# Nanobody contacts on a Flavobacteriaceae lipocalin-like protein

This site on a lipocalin-like domain-containing protein from Flavobacteriaceae mixes tryptophans and tyrosines with charged side chains across strands, loops and a helical stretch. A binder has to cover greasy rings without leaving the neighboring charges unpaired. All structures and outcomes here are computed predictions of the interface, not measurements.

Target sequence: MKKLLYFTFIVLFALTSCNTNNKQNDTQTEPQQATKEYTLEGAWEIDSYINYRGNGIVDTIKSSNEIKQRKMFSKTKVMWSKLRTWDSLDWFGVGDYTFKDGILTEKLDYGSKPLNKRLKISNKWNFNIIISKDKFTQIEVDSLGNYIYAENYIRVD

Starting nanobody (VHH), the initial working design: QVQLVESGGGLVQAGGSLRLSCAVSGRTSILEFVGWFRQAPGKEREFVAGIDLSIDYTYVADSAKGRFTISRDNAKNSVYLQMDSLKPEDTALYYCAANRSALIGDDRNAKAYNYWGQGTQVTVSS

This is the structural model for those sequences.
């Protein structure tokens, strides 16, 4: 019963955005507010995976020799490759993305054989993004807005 | 909401076989992965076998390789663990578990799972 707390967190985040919007509308003399926009463009290495349950984080899994992931974004294209040593499958995907208002939308076109099977079911994903110059967190939410899963990335390029 | 109910446990002689069932009910369309875990007294809960529902891929932990098989029956919304060549070391409480995303981190980690059954006891006598 903590989905309202997640909604409260989201509302608090939105209120911060509203304050930022006022600065955008009222003055162009505030130096370089637009220069604080961070881009996903570049190459990123997974640092950790986070599993959520209702009230918060229940597990954090660090990258290791058993599980690694690289994710790369050009201006409009995304690709990623994941290593998981406990299955006999390759995992990689290629597609298009947009990043707007803190939302990453990916539409994957193709990838490894197991990914291609999954793409026949669904090929589009939306993620909430928290980003700085050298880090981003990719967050998956359910239909009610509750956090399910997140990936923490560190920039390598 | 999702509910998982295990059945098929019991007492069996070493070398014997059992088939565990996990009946899945509720909002089953949101599930992408089902795993079997076991917990012996005094030990951590450990992964036994799993099935990726979206691509029909299965894998089995090294301790059960060659002896256990996981399968599914979509018509009955059920996942099965066939356990052959049972050993006393297989004695444990067996759980099925499910999560909403098959690409999440490490599917062998019990903490990756959102939904759990209450377990079925398997006892293998020597």
């Amino acid at each position: 019963m903590k989905k309202l707390l997640y909604f409260t967190f989201i509302v608090l985040f939105a209120l911060t955005s509203c304050n930022t919007n006022n600065k955008q509308n009222d003055t162009q003399t505030e130096p370089q507010q637009a220069t604080k926009e961070y881009t996903l463009e570049g190459a990123w290495e997974i640092d950790s995976y986070i599993n959520y349950r209702g009230n918060g984080i229940v597990d954090t899994i660090k990258s290791s020799n058993e599980i690694k992931q690289r994710k790369m974004f050009s201006k409009t294209k995304v690709m990623w490759s994941k290593l998981r040593t406990w299955d006999s499958l390759d995992w990689f995907g290629v597609g298009d993305y947009t990043f707007k208002d803190g939302i990453l939308t990916e539409k994957l076109d193709y990838g490894s054989k197991p990914l291609n099977k999954r793409l026949k079911i669904s090929n589009k994903w939306n993620f909430n993004i928290i980003i700085s110059k050298d880090k981003f967190t990719q967050i998956e939410v359910d239909s009610l807005g509750n956090y399910i899963y997140a990936e923490n990335y560190i920039r390598v390029d | 909401q999702v509910q998982l109910v295990e059945s098929g446990g019991g007492l069996v002689q070493a070398g014997g076989s059992l088939r565990l069932s996990c009946a899945v009910s509720g909002r089953t369309s949101i599930l992408e992965f089902v795993g079997w875990f076991r917990q012996a007294p005094g030990k951590e809960r450990e992964f036994v076998a799993g099935i990726d529902l979206s691509i029909d891929y299965t894998y089995v932990a090294d301790s059960a390789k060659g002896r256990f098989t996981i399968s599914r029956d979509n018509a009955k919304n059920s996942v099965y663990l066939q356990m052959d060549s049972l050993k006393p070391e297989d004695t444990a409480l067996y759980y099925c578990a499910a999560n909403r995303s098959a690409l999440i981190g490490d599917d062998r980690n019990a903490k990756a799972y959102n939904y759990w059954g209450q377990g079925t006891q398997v006892t293998v006598s020597s």

Numbering is sequential along each chain, not by an antibody scheme. Each variant is one nanobody mutation, compared with the working design, the best so far.

## CDR3 along the strands and the W86 loop

I104→V leaves predicted affinity about the same. Both side chains rest against target Y149, and binder D107 adds a hydrogen bond to target W86. The extra carbon of isoleucine appears to contribute little.

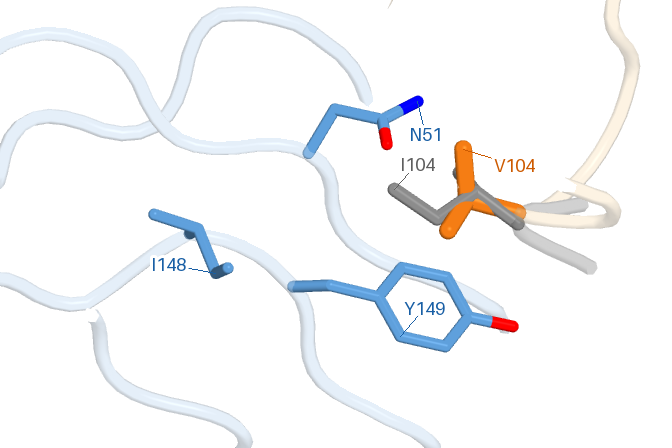
I104→V near target I148 and Y149, with the old side chain gray, the new one orange and target residues blue. Each close-up shows one of several predicted models, with close polar atoms joined by dashes; the discussion ignores those that don't recur across predictions.

L103→V gives a poorer predicted binder. Valine keeps leucine's packing on target W91 and backbone hydrogen bond to target K82, but binder Y59 and G105 lose their contacts with target W86 and Y149, respectively. The shorter, β-branched residue may seat the loop differently.

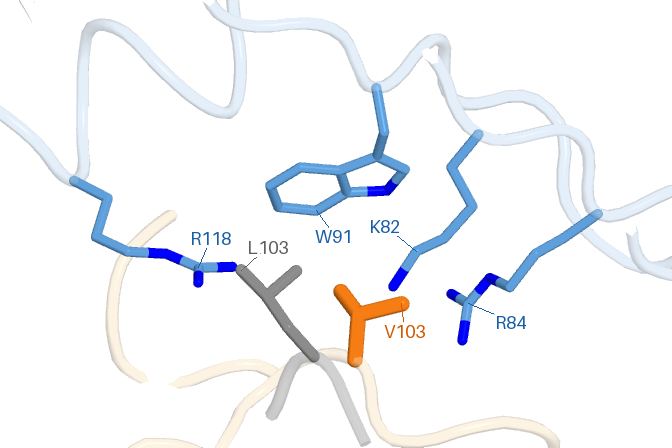
L103→V with target K82, R84 and W91.

With L103→H, predicted affinity decreases. Histidine loses both the W91 packing and the K82 bond, only grazing target K82 and Y149. A polar ring seems a poor substitute for leucine's flexible hydrocarbon.

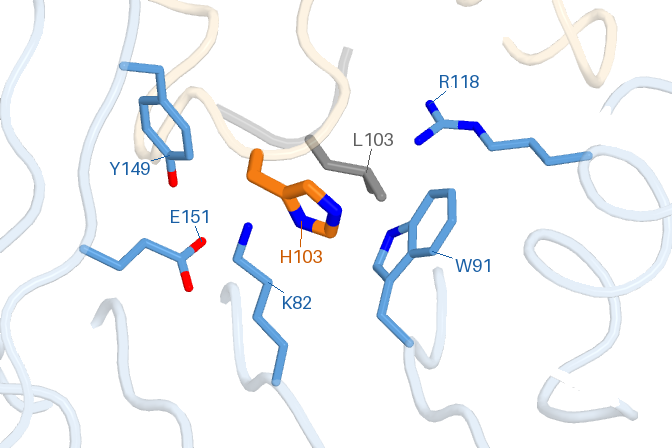
L103→H with target K82, W91 and Y149.

Y113→I underperforms in silico. Its backbone hydrogen bond to target R53 survives, and binder Y59 gains contacts with target R84 and D87. However, binder D107 and R108 lose their salt bridges to target R84 and E66, and the G105 bond goes too. The tyrosine may help hold CDR3 in shape.

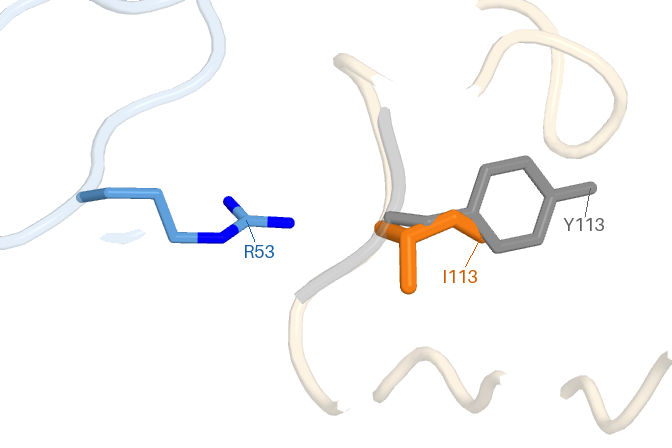
Y113→I beside target R53.

The R108→K variant is less likely to bind, by the model. Arginine pairs with target E66 and lies against target W86, whereas lysine finds no stable partner. Charge alone is evidently insufficient, perhaps because the flat guanidinium group suits a tryptophan ring.

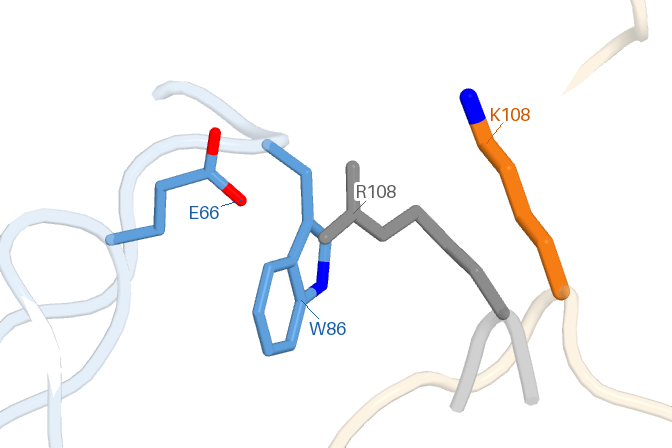
R108→K with target E66 and W86.

Predicted affinity increases with D107→Y. The aspartate's salt bridge to target R84 gives way to tyrosine packing on target W86. Binder A102 gains a backbone bond to R84, while binder R108 loses its bridge to E66. Covering the tryptophan plausibly outweighs these ion pairs. Y107 enters the working design.

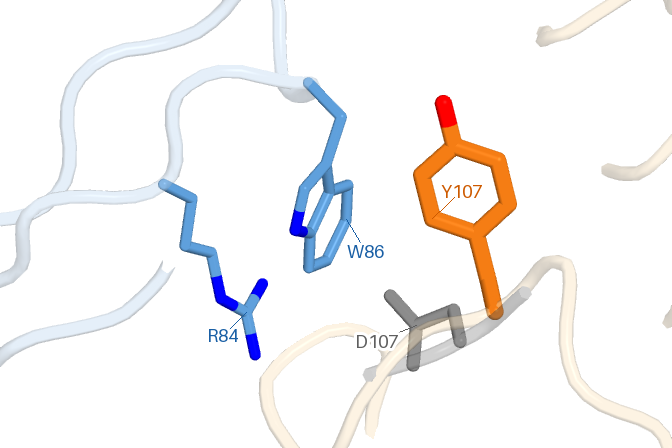
D107→Y with target R84 and W86.

## CDR2 at the helix

S54→V makes no appreciable difference in silico. In the working design, serine only brushes target R118 and I121. Valine packs against R118 and binder D52 gains a salt bridge to it, but binder I55 loses its R118 contact and binder R100 leaves target I148. The gains and losses may cancel.

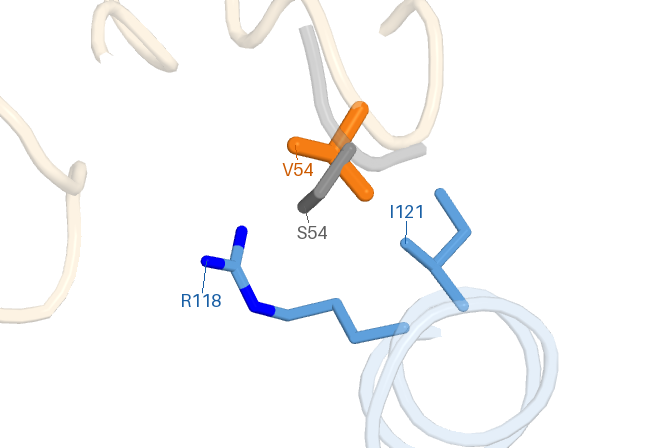
S54→V with target R118 and I121.

## CDR3 beside R84

G105→F yields a better predicted binder and is carried forward. Glycine by now forms a backbone hydrogen bond to target R84, and phenylalanine keeps it without clear ring packing. Binder Y107 gains a bond to the backbone of target W86, and binder Y59 settles against target D87. The benefit may be indirect, through a more restrained loop.

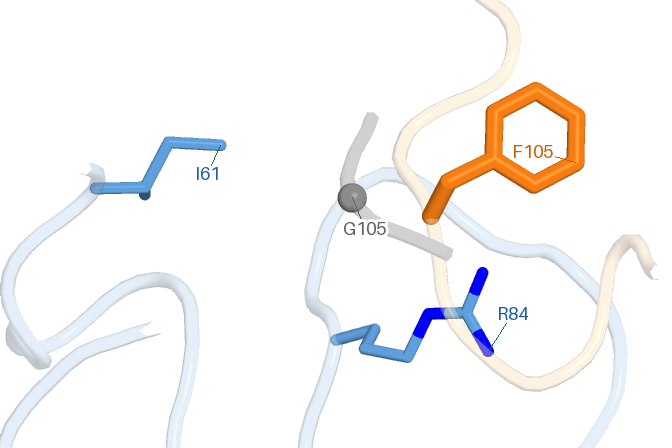
G105→F with target I61 and R84.

## The target loop from W86 to L89

Predicted affinity is far lower with Y57→I in CDR2. Tyrosine hydrogen-bonds to target S88 and packs on L89. Isoleucine keeps L89 and reaches target P114 and K117, but cannot supply the bond. Binder I55 also leaves target W91, and binder Y59 loses its bond to target D87, suggesting that the tyrosine positions its neighbors.

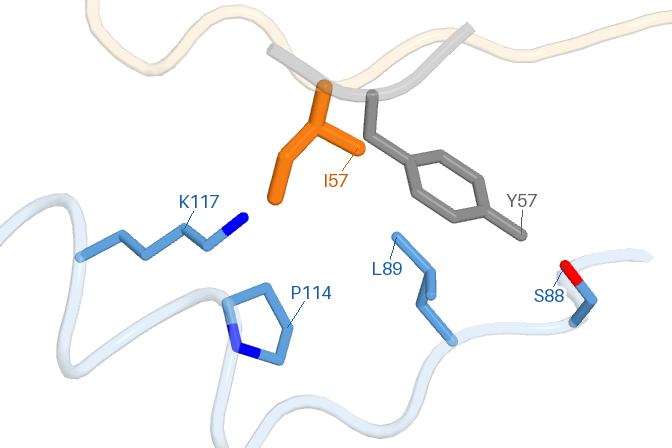
Y57→I with target S88, L89, P114 and K117.

R108→Q, in CDR3, is a poorer predicted binder. Arginine still lies against target W86, while glutamine scarcely reaches it, and binder Y59 loses its packing on target D87. With the E66 bridge already absent, arginine's value probably lies in its contact with the ring.

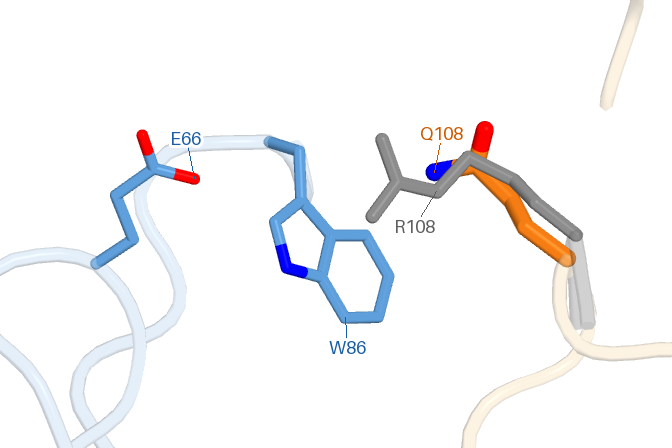
R108→Q with target E66 and W86.

## CDR3 near Y149 and W125

I104→F outperforms the working design in silico and replaces it. Isoleucine packs on target Y149 and bonds to it through the backbone; phenylalanine trades both for packing on target W125. The larger ring seems to reach an aromatic partner that isoleucine and valine do not.

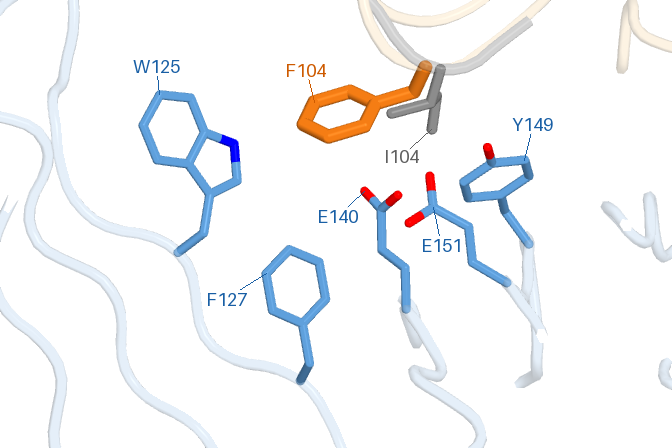
I104→F with target W125, F127 and Y149.

## CDR1 and CDR2 at the helix and adjoining loop

E32→N, in CDR1, lowers predicted affinity. Glutamate lies along target R118 and forms a salt bridge with it, while the shorter, neutral asparagine makes only a glancing contact. Binder D52 and S54 pick up polar contacts with R118, apparently without making up the loss.

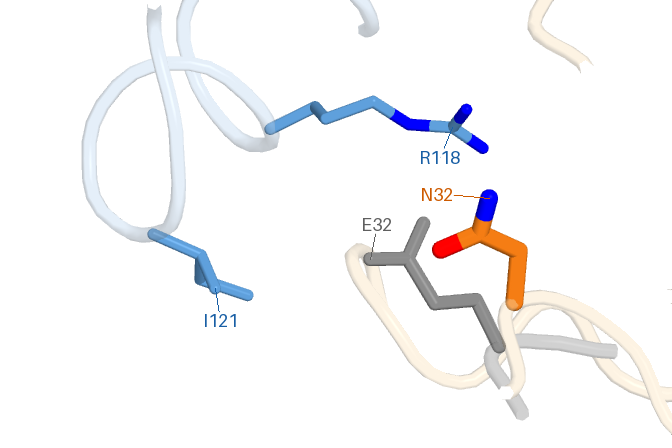
E32→N with target R118 and I121.

Y57→L, in CDR2, is much less likely to bind, by the model. Leucine retains the packing on target L89 but loses the S88 bond. As with isoleucine, binder I55 leaves target W91 and binder Y59 loses its bond to target D87. Hydrophobic bulk alone seems inadequate, although neither variant separates the hydroxyl's role from the ring's.

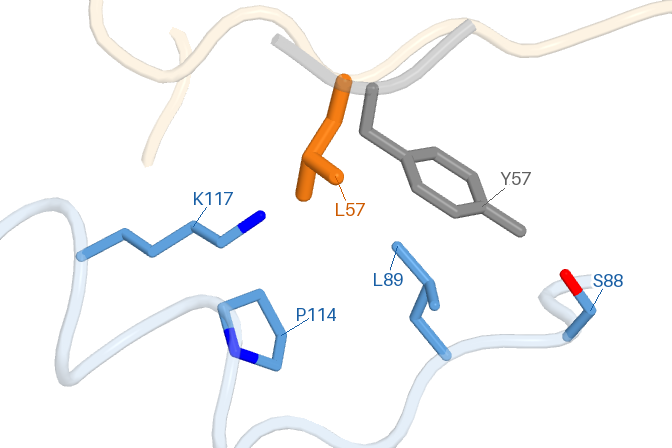
Y57→L with target S88 and L89.

## The interface margins

Predicted affinity is essentially unchanged by N114→I in CDR3. Asparagine just skims target Y52, R53 and I148, and isoleucine makes no lasting contact, so little appears to be at stake.

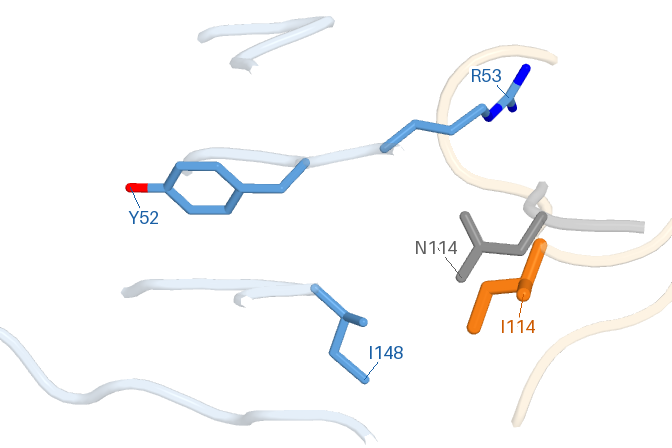
N114→I with target Y52, R53 and I148.

D56→A, in CDR2, gives a far poorer predicted binder. Neither residue holds a stable contact with the target, so the contacts do not explain the drop. An effect on loop shape or charge is possible.

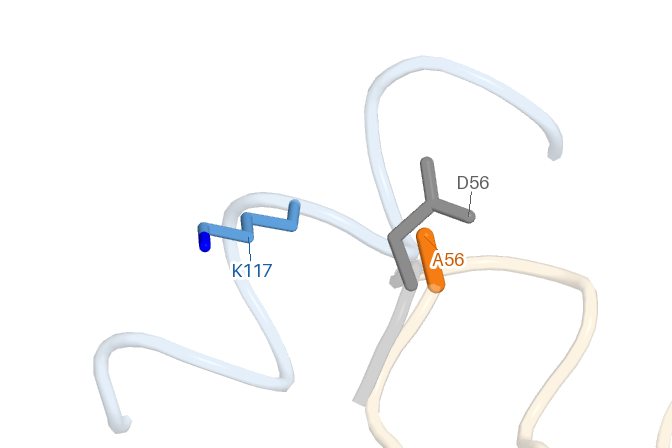
D56→A near target K117.

## What the site favors

The best design combines D107→Y, G105→F and I104→F. It is a far better predicted binder than the start, with a confidently modelled interface.

Its sequence: QVQLVESGGGLVQAGGSLRLSCAVSGRTSILEFVGWFRQAPGKEREFVAGIDLSIDYTYVADSAKGRFTISRDNAKNSVYLQMDSLKPEDTALYYCAANRSALFFDYRNAKAYNYWGQGTQVTVSS

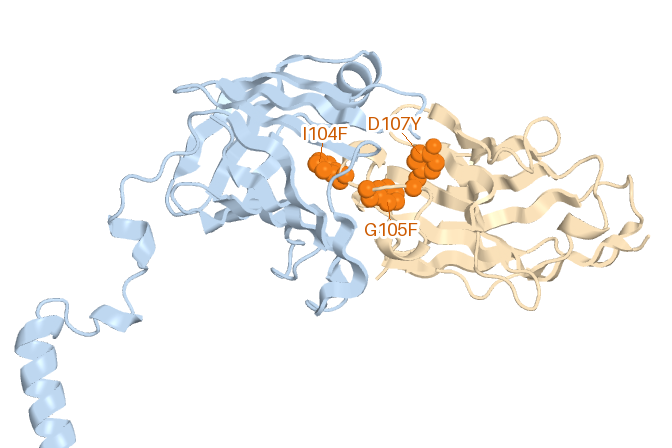
The final complex, with the target pale blue, the binder pale orange and side chains that differ from the start as orange spheres.

The predictions favor aromatic residues in the binder's CDR3: F104 against target W125, Y107 against target W86, and F105, whose contribution looks indirect. Around them, they favor binder L103 on target W80 and W91, and arginine at binder position 108 alongside W86. In CDR2, binder Y57 supplies both packing and a hydrogen bond at the target's S88 and L89, while binder I55 covers target W91 and the helix. Target R118 is best served by an acidic partner, binder E32.

The predictions argue against aliphatic replacements for binder Y57, valine or histidine at 103, lysine or glutamine at 108, and loss of the charge at 32. They also favor keeping binder D56 and Y113, even though neither side chain has a clear target partner.